# Reading an antibody interface on a winged helix-turn-helix protein

The target is a bacterial protein containing a winged helix-turn-helix domain. The site considered here spans parts of its helices, strands and connecting loops, and the binder is an antibody Fv.

Target sequence: MMERKPPIVTGQCAEVLSLIRQHQPILSFVLTAEHAIPEAAARVHNLRAKGYNIVTTIHQTVVFRGVERHNVASYSLDTPAWPRPGFFESDREDANG

Starting Fv: VH: QVQLVQSGAEVKKPGASVKVSCKASGYTFTDALINWMRQAPGQGLEWMGWIDPEDGKTTYADKFQGRVTFTLDTSISTAYMELSRLRSDDTAVYYCARLDRYSVAKTYGKWGQGTLVTVSS VL: DVVMTQSPLSLPVTLGQPASISCRSSQSLVDSNGVNNLHWYLQKPGQSPQLLIYLASKLNWGVPDRFSGSGSGTDFTLKISRVEAEDVGVYYCMQHSNGRTTFGQGTKLEIK

Every structure and binding change below comes from computation, and none has been measured. Antibody residues are marked HC (heavy chain) or LC (light chain) and numbered sequentially along each chain; residues without either mark belong to the target. Each mutant is built from, and compared with, the parent, meaning the best design up to that point.

## 1. HC R101M

What happens when methionine replaces this CDR-H3 arginine?

Prediction: Predicted affinity is much higher, and the mutant becomes the parent. The arginine rests against F64 but brings its positive charge close to R65. Neutral methionine lies against R65 itself, which also gains a salt bridge to HC D52 and a hydrogen bond to the HC T30 backbone. Relief of charge repulsion probably outweighs the contacts that HC Y102 loses with E34 and F64.

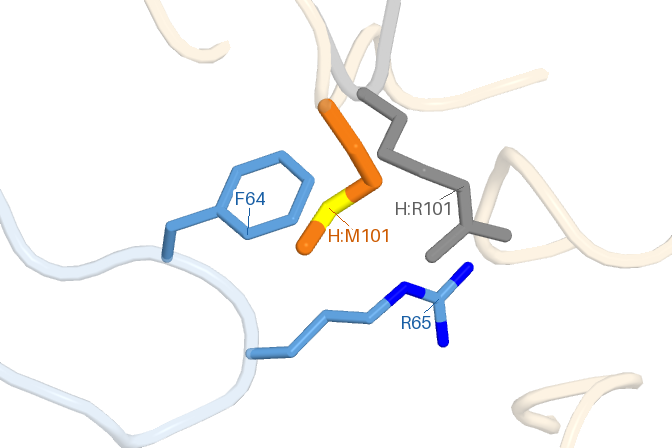
HC R101M beside F64 and R65, with the old side chain gray, the new one orange and target residues blue. These views use one predicted model apiece and draw its polar contacts as dashes; some don't hold up in repeat predictions, and the text doesn't count them.

## 2. HC M101W + LC W61Q

How does the Fv respond to gaining a tryptophan in CDR-H3 and giving one up in CDR-L2?

Prediction: The pair is predicted to diminish binding sharply. In the parent, HC M101 contacts R65 and LC W61 contacts R21. The mutant cannot be placed reliably on the target, so its contacts are unknown, and neither mutation can be singled out.

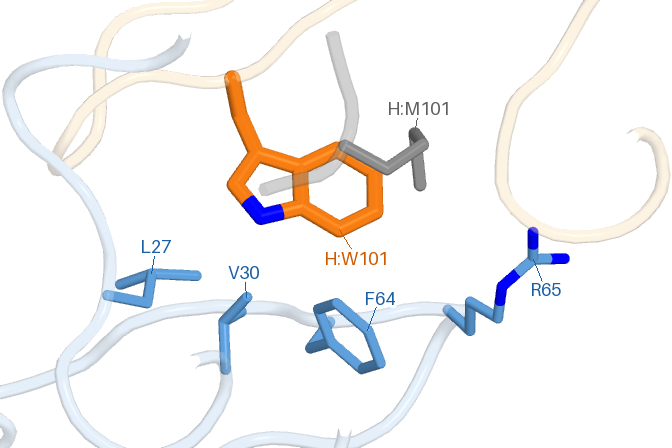
HC M101W overlaid on the parent's pose, with L27, V30, F64 and R65.

## 3. HC K106P

What does proline do in place of this CDR-H3 lysine?

Prediction: Predicted affinity falls. The lysine only grazes V63, and proline makes no lasting contact. Nearby, however, HC S103 loses its hydrogen bond to the Q24 backbone. Proline restricts backbone geometry, so it may alter how the loop presents its other residues.

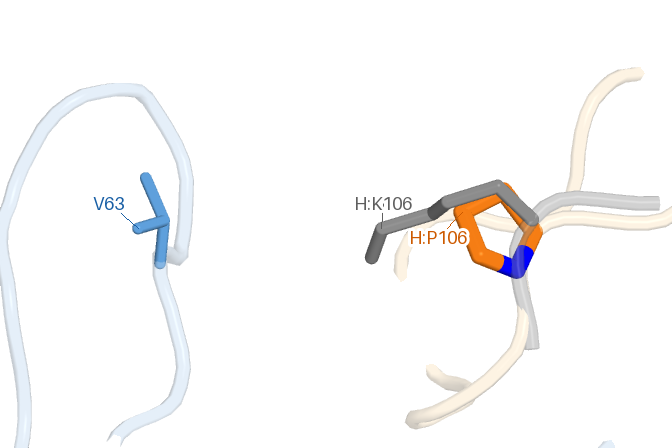
HC K106P near V63.

## 4. HC Y102I

How does a branched aliphatic side chain compare with tyrosine in the middle of CDR-H3?

Prediction: This mutant is expected to be a much weaker binder. The tyrosine sits against H23, V30 and H35, while its backbone hydrogen-bonds to that of L27. No dependable bound structure emerges with isoleucine. In this parent, the smaller side chain may cover too little of that helical surface.

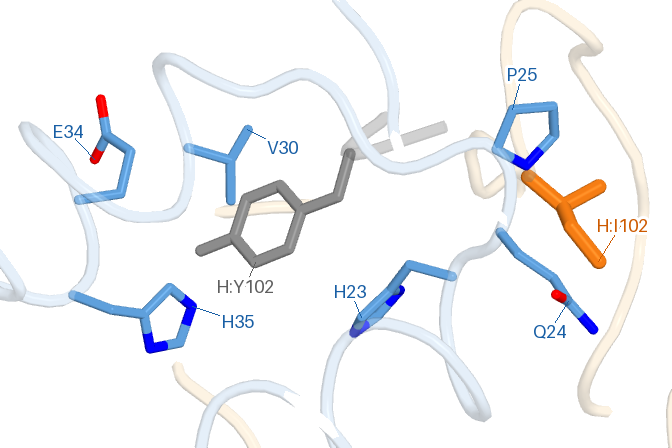
HC Y102I overlaid on the parent's pose, among H23, V30, E34 and H35.

## 5. HC D100S + HC V104I

What follows from shrinking one CDR-H3 side chain and enlarging another?

Prediction: The combination is computed to be unfavorable. Serine keeps the aspartate's hydrogen bond and packing with H23. Isoleucine keeps the valine's contacts with P25 and H59 and also reaches L27. Elsewhere, HC R98 gains a hydrogen bond to Q22, and HC Y102 regains E34 and F64. These added contacts do not explain the decline.

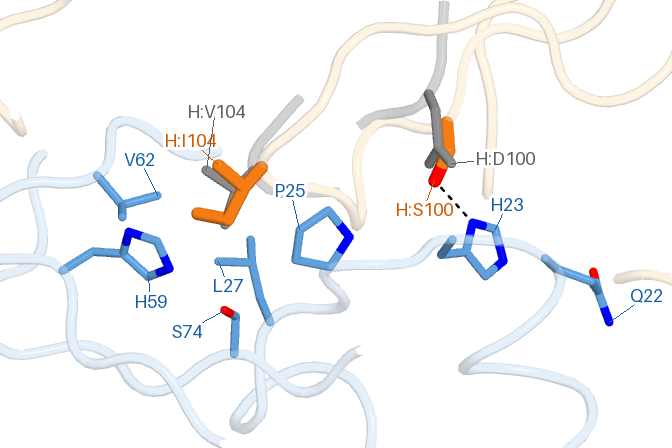
HC D100S + HC V104I with Q22, H23, P25, L27 and H59.

## 6. HC K106L

What if the lysine at HC position 106 becomes leucine?

Prediction: Predicted affinity is essentially unchanged, and the parent stays. Leucine gives up the faint touch on V63 and finds no stable partner. The lysine's charge therefore seems dispensable, which supports reading the proline result as a backbone effect.

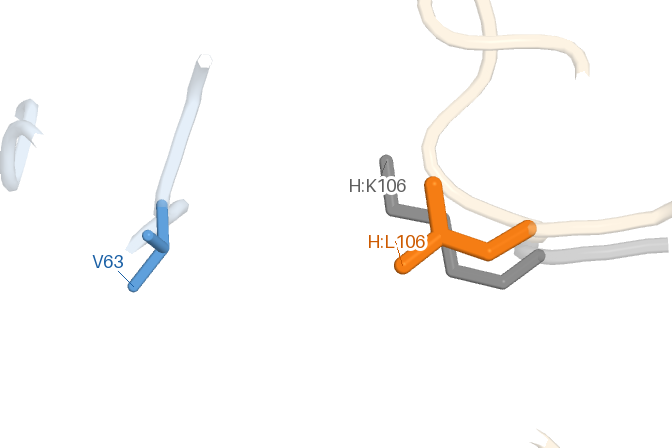
HC K106L near V63.

## 7. HC D52A + HC Y102N

What is the effect of alanine in CDR-H2 together with asparagine in CDR-H3?

Prediction: Predicted affinity falls steeply. The mutations remove the carboxylate that pairs with R65 and the ring that covers H23, V30 and H35. Either loss could matter, but they arrive together, and the modelled complex is too uncertain to show what replaces them.

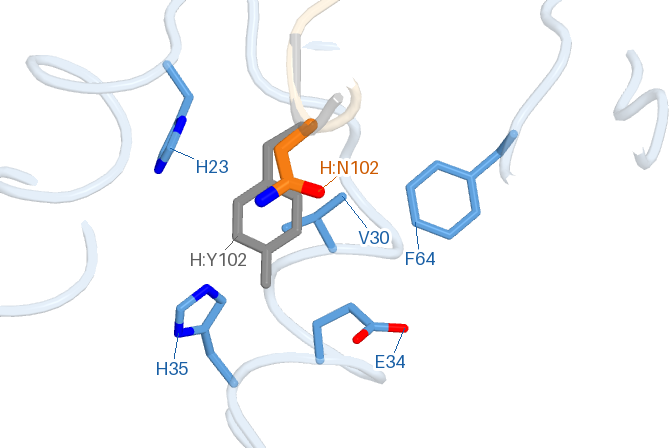
HC Y102N with H23, V30, E34, H35 and F64.

## 8. HC D31Q + HC G109R

How does the Fv fare with an acid neutralized in CDR-H1 and an arginine added to CDR-H3?

Prediction: The pair is predicted to boost binding, and both mutations are carried forward. HC D31 lies near the similarly charged E34, whereas glutamine is neutral and brushes H23 and R65. Where glycine made no lasting contact, HC R109 hydrogen-bonds to the Q24 backbone. HC Y102 also regains E34. Reduced repulsion and the new hydrogen bond are both plausible contributors.

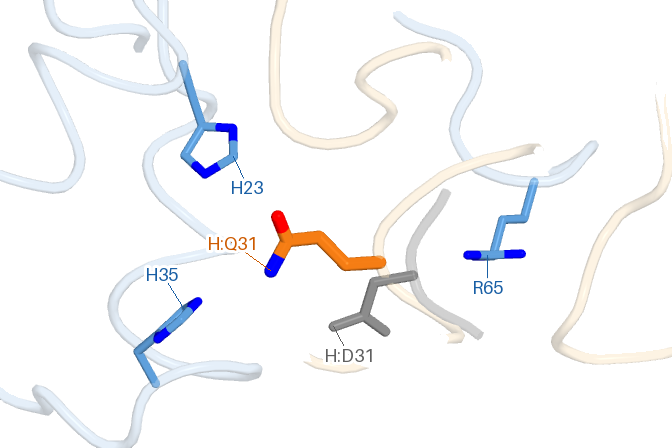
HC D31Q with H23, H35 and R65.

## 9. HC M101Y + LC W61L

What comes of an aromatic ring at HC position 101 and a leucine at LC position 61?

Prediction: Predicted affinity is lower. Tyrosine lies against R65, as methionine does, while leucine trades the tryptophan's R21 contact for Q24 and L77. HC Q31 gains a hydrogen bond to H35, and HC R109 settles against Q24 as LC Y54 loses it. This reshuffling offers no single clear cause.

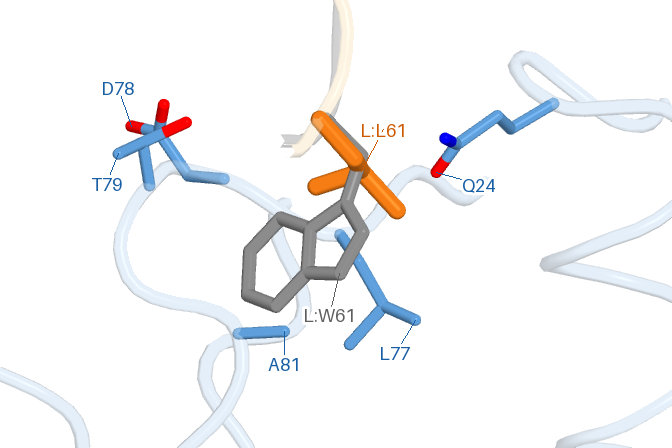
LC W61L with Q24, L77, T79 and A81, the parent overlaid on the mutant's pose.

## 10. HC Y102I + HC V104I

What happens with isoleucine at both of these CDR-H3 positions?

Prediction: Computed affinity holds about level, and neither mutation is kept. HC I102 retains H23, V30 and the backbone bond to L27, but loses E34 and H35. HC I104 adds contact with L27, and HC R109 with H23.

The contrast with mutant 4 shows that the cost of replacing the tyrosine depends on context. The second isoleucine, the mutations inherited from mutant 8, or both may compensate.

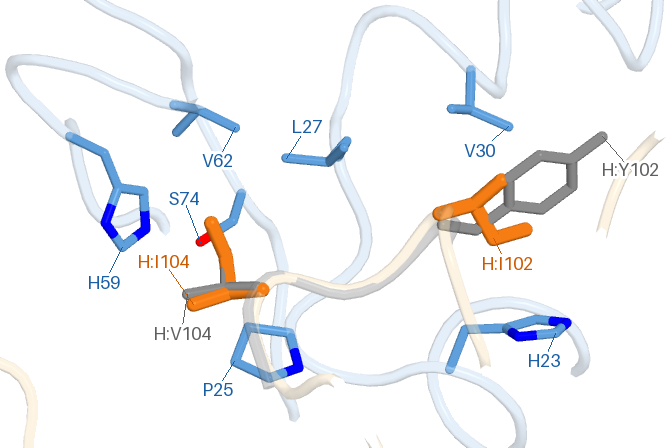
HC Y102I + HC V104I with H23, P25, L27, V30 and H59.

## 11. HC A32H + LC N60D

What do a histidine in CDR-H1 and an aspartate in CDR-L2 do together?

Prediction: The mutant is expected to be a stronger binder and takes over as parent. The alanine only skims R65, and histidine touches H23 and R65 just as lightly. LC D60 hydrogen-bonds to Q24, where asparagine had no consistent partner, and neighboring LC W61 gains L77. The clearer contact changes are in the light chain, although neither mutation is tested alone.

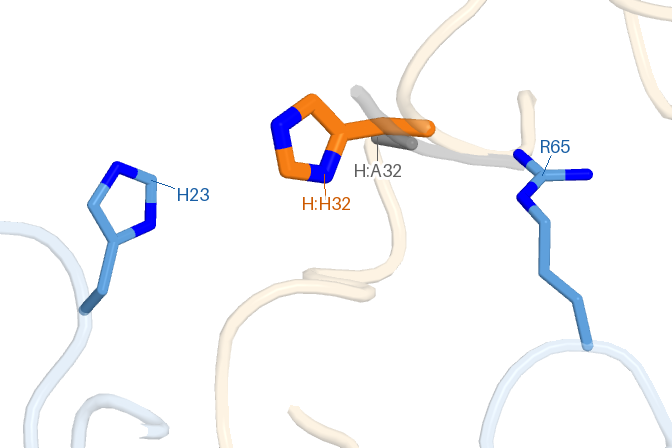
HC A32H beside H23 and R65.

## 12. HC Q31D + HC V104I

What if aspartate returns to HC position 31, alongside isoleucine at HC position 104?

Prediction: Little change in affinity is expected, so the parent is retained. Aspartate again sits near the negative E34, but the backbone hydrogen bond from this position to R65 survives. Isoleucine matches valine, which in this parent already contacts P25, L27 and H59. The tolerated reversal hints that HC G109R mattered more in mutant 8, without isolating it.

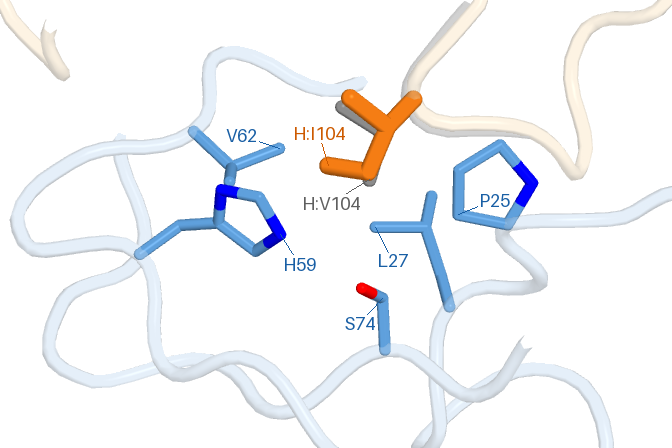
HC V104I with P25, L27, H59, V62 and S74.

## 13. LC Y54H

How does histidine compare with this framework tyrosine?

Prediction: The exchange is computed to be roughly neutral and is not adopted. Tyrosine lies against Q24 and P25, while the smaller ring keeps only Q24. The contact between HC V104 and L27 disappears, as does the hydrogen bond from LC D60 to Q24. That bond alone may therefore not account for mutant 11.

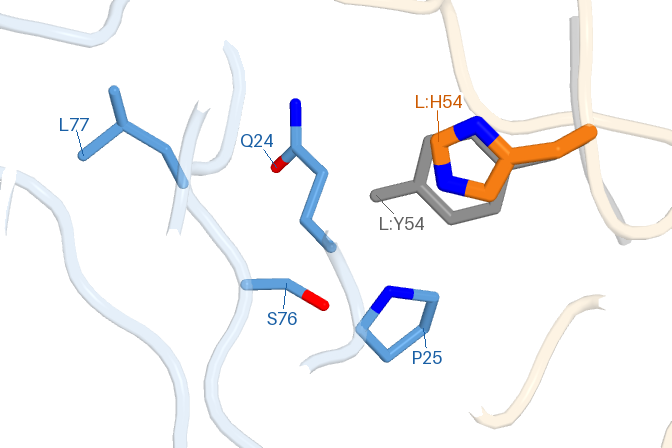
LC Y54H with Q24, P25, S76 and L77.

## 14. HC D100E + LC L59R

What results from a longer acid in CDR-H3 and an arginine in CDR-L2?

Prediction: Predicted affinity is far lower. Glutamate preserves the hydrogen bond and packing with H23. Arginine rests on T79, whereas leucine only brushes Q24 and T79. The contacts leave so large a drop unexplained, though both mutants that replace HC D100 fare poorly, each with a second mutation present.

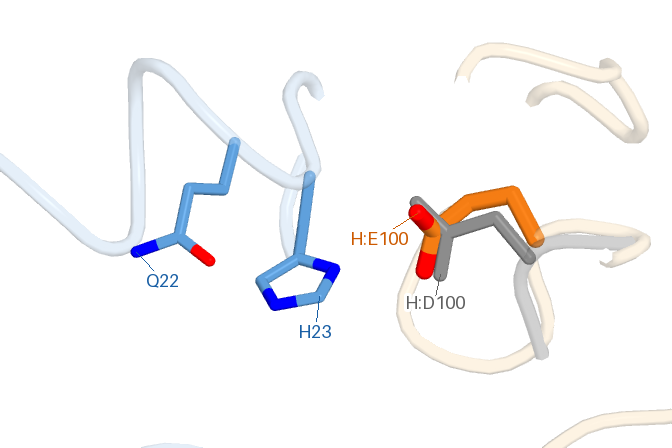
HC D100E beside Q22 and H23.

## 15. HC S103R

What happens when this CDR-H3 serine becomes arginine?

Prediction: The mutation is computed to be strongly unfavorable. Serine hydrogen-bonds to the backbone of H23, Q24 and P25, and the arginine mutant has no trustworthy bound arrangement. A small hydroxyl can nestle against a stretch of backbone, where a long, charged side chain probably lacks room.

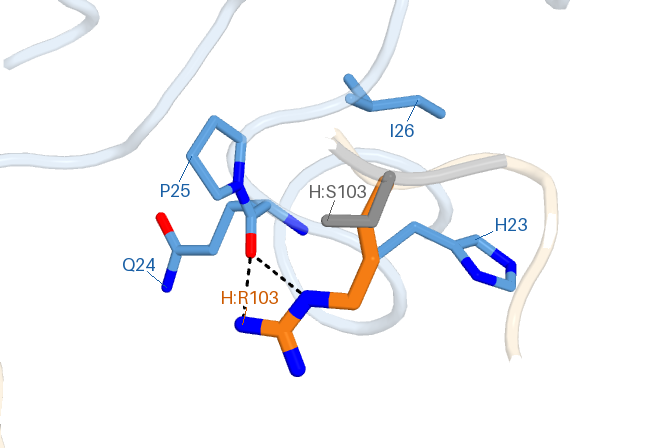
HC S103R with H23, Q24, P25 and I26.

## 16. HC Y102H

How does a different aromatic ring behave at HC position 102?

Prediction: Histidine is predicted to diminish binding greatly. The parent's tyrosine spans H23, V30, E34 and H35, while the mutant's placement is unresolved. Histidine is smaller and more polar. Since isoleucine is tolerated in one setting, hydrophobic coverage may count for more here than aromaticity alone.

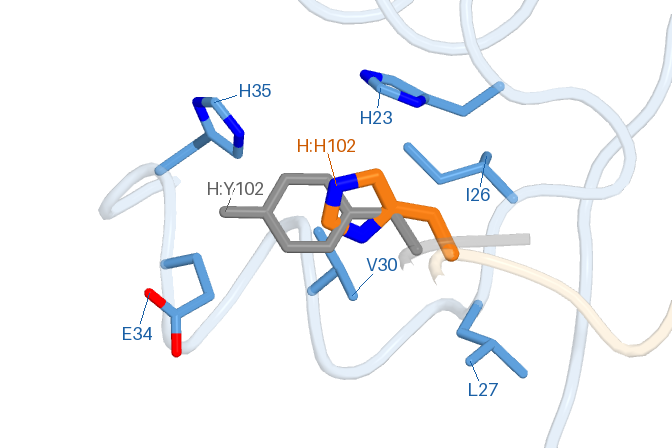
HC Y102H overlaid on the parent's pose, with H23, L27, V30, E34 and H35.

## 17. HC H32Y + LC L55G

What is the net effect of enlarging a CDR-H1 ring and removing a CDR-L2 side chain?

Prediction: A weaker binder is expected. Tyrosine makes fuller contact with H23 than histidine does, but glycine cannot reproduce the leucine's packing against P25. Uncovering that nonpolar proline or loosening the antibody loop may be responsible, although the tyrosine could also carry a cost.

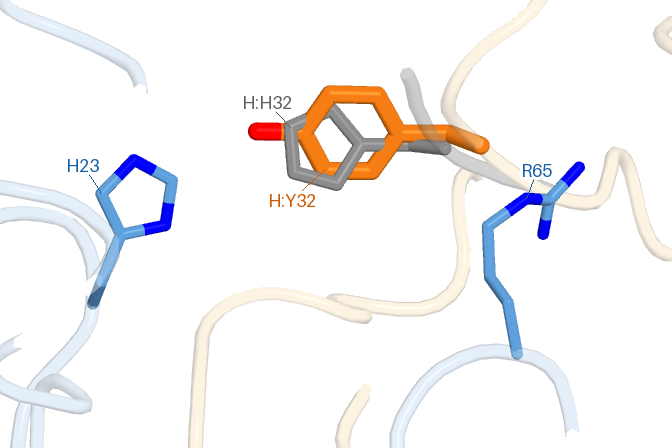
HC H32Y beside H23 and R65.

## 18. LC W61D

What if a small acid replaces the CDR-L2 tryptophan?

Prediction: Predicted affinity stays about the same, and the parent stands. Tryptophan lies against R21, L77 and A81. Aspartate keeps only R21 but forms a salt bridge with it, so charge pairing appears to offset the lost packing.

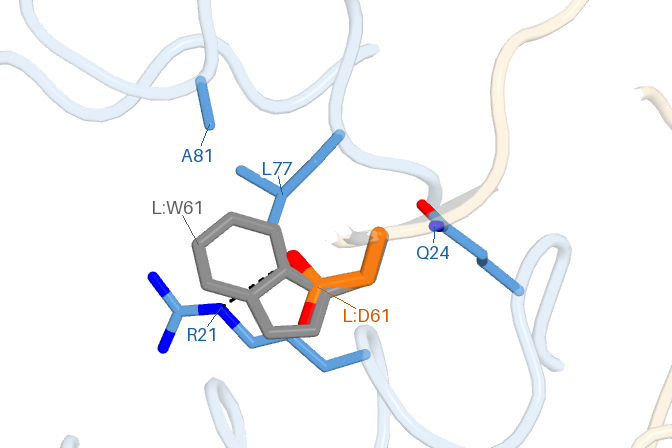
LC W61D with R21, Q24, L77 and A81.

## What the target asks of a binder

The best design overall is mutant 11, which carries HC D31Q + HC A32H + HC R101M + HC G109R + LC N60D. Its interface is modelled with confidence, and its predicted affinity is much higher than that of the starting Fv.

Final Fv: VH: QVQLVQSGAEVKKPGASVKVSCKASGYTFTQHLINWMRQAPGQGLEWMGWIDPEDGKTTYADKFQGRVTFTLDTSISTAYMELSRLRSDDTAVYYCARLDMYSVAKTYRKWGQGTLVTVSS VL: DVVMTQSPLSLPVTLGQPASISCRSSQSLVDSNGVNNLHWYLQKPGQSPQLLIYLASKLDWGVPDRFSGSGSGTDFTLKISRVEAEDVGVYYCMQHSNGRTTFGQGTKLEIK

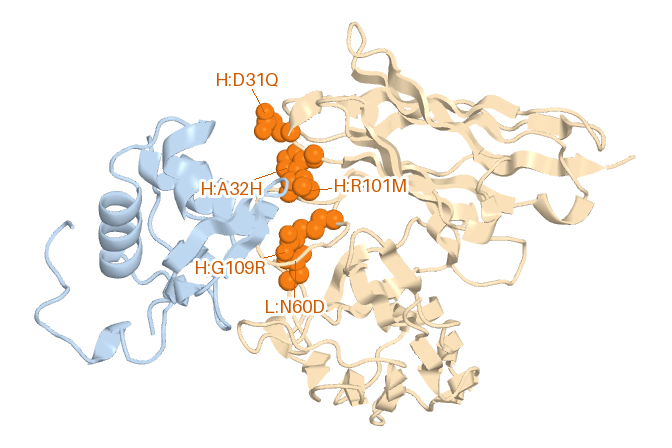
The final complex, with the target pale blue, the binder pale orange and side chains that differ from the start as orange spheres.

The predictions favor a CDR-H3 that fits closely along the target from Q22 to L27. HC Y102 and HC V104 pair their backbones with L27 and P25, while small HC S103 and long HC R109 hydrogen-bond to the target backbone. Tyrosine is the most dependable choice at HC position 102, valine or isoleucine appears to suit HC position 104, and aspartate is the safest partner for H23 at HC position 100.

Around R65, they favor the acids HC D52 and HC E54, with a flexible, neutral methionine at HC position 101. The light chain completes the interface: LC N33 hydrogen-bonds to the Q60 and T61 backbone, LC Y54 and LC L55 cover P25, and LC D60 meets Q24. LC position 61 can engage R21 through either a broad ring or a negative charge.

The predictions argue against arginine at HC positions 101 and 103, smaller polar residues at HC position 102, and proline at HC position 106. Aromatic bulk at HC position 101 and glycine at LC position 55 also look risky, although that evidence comes only from paired mutations.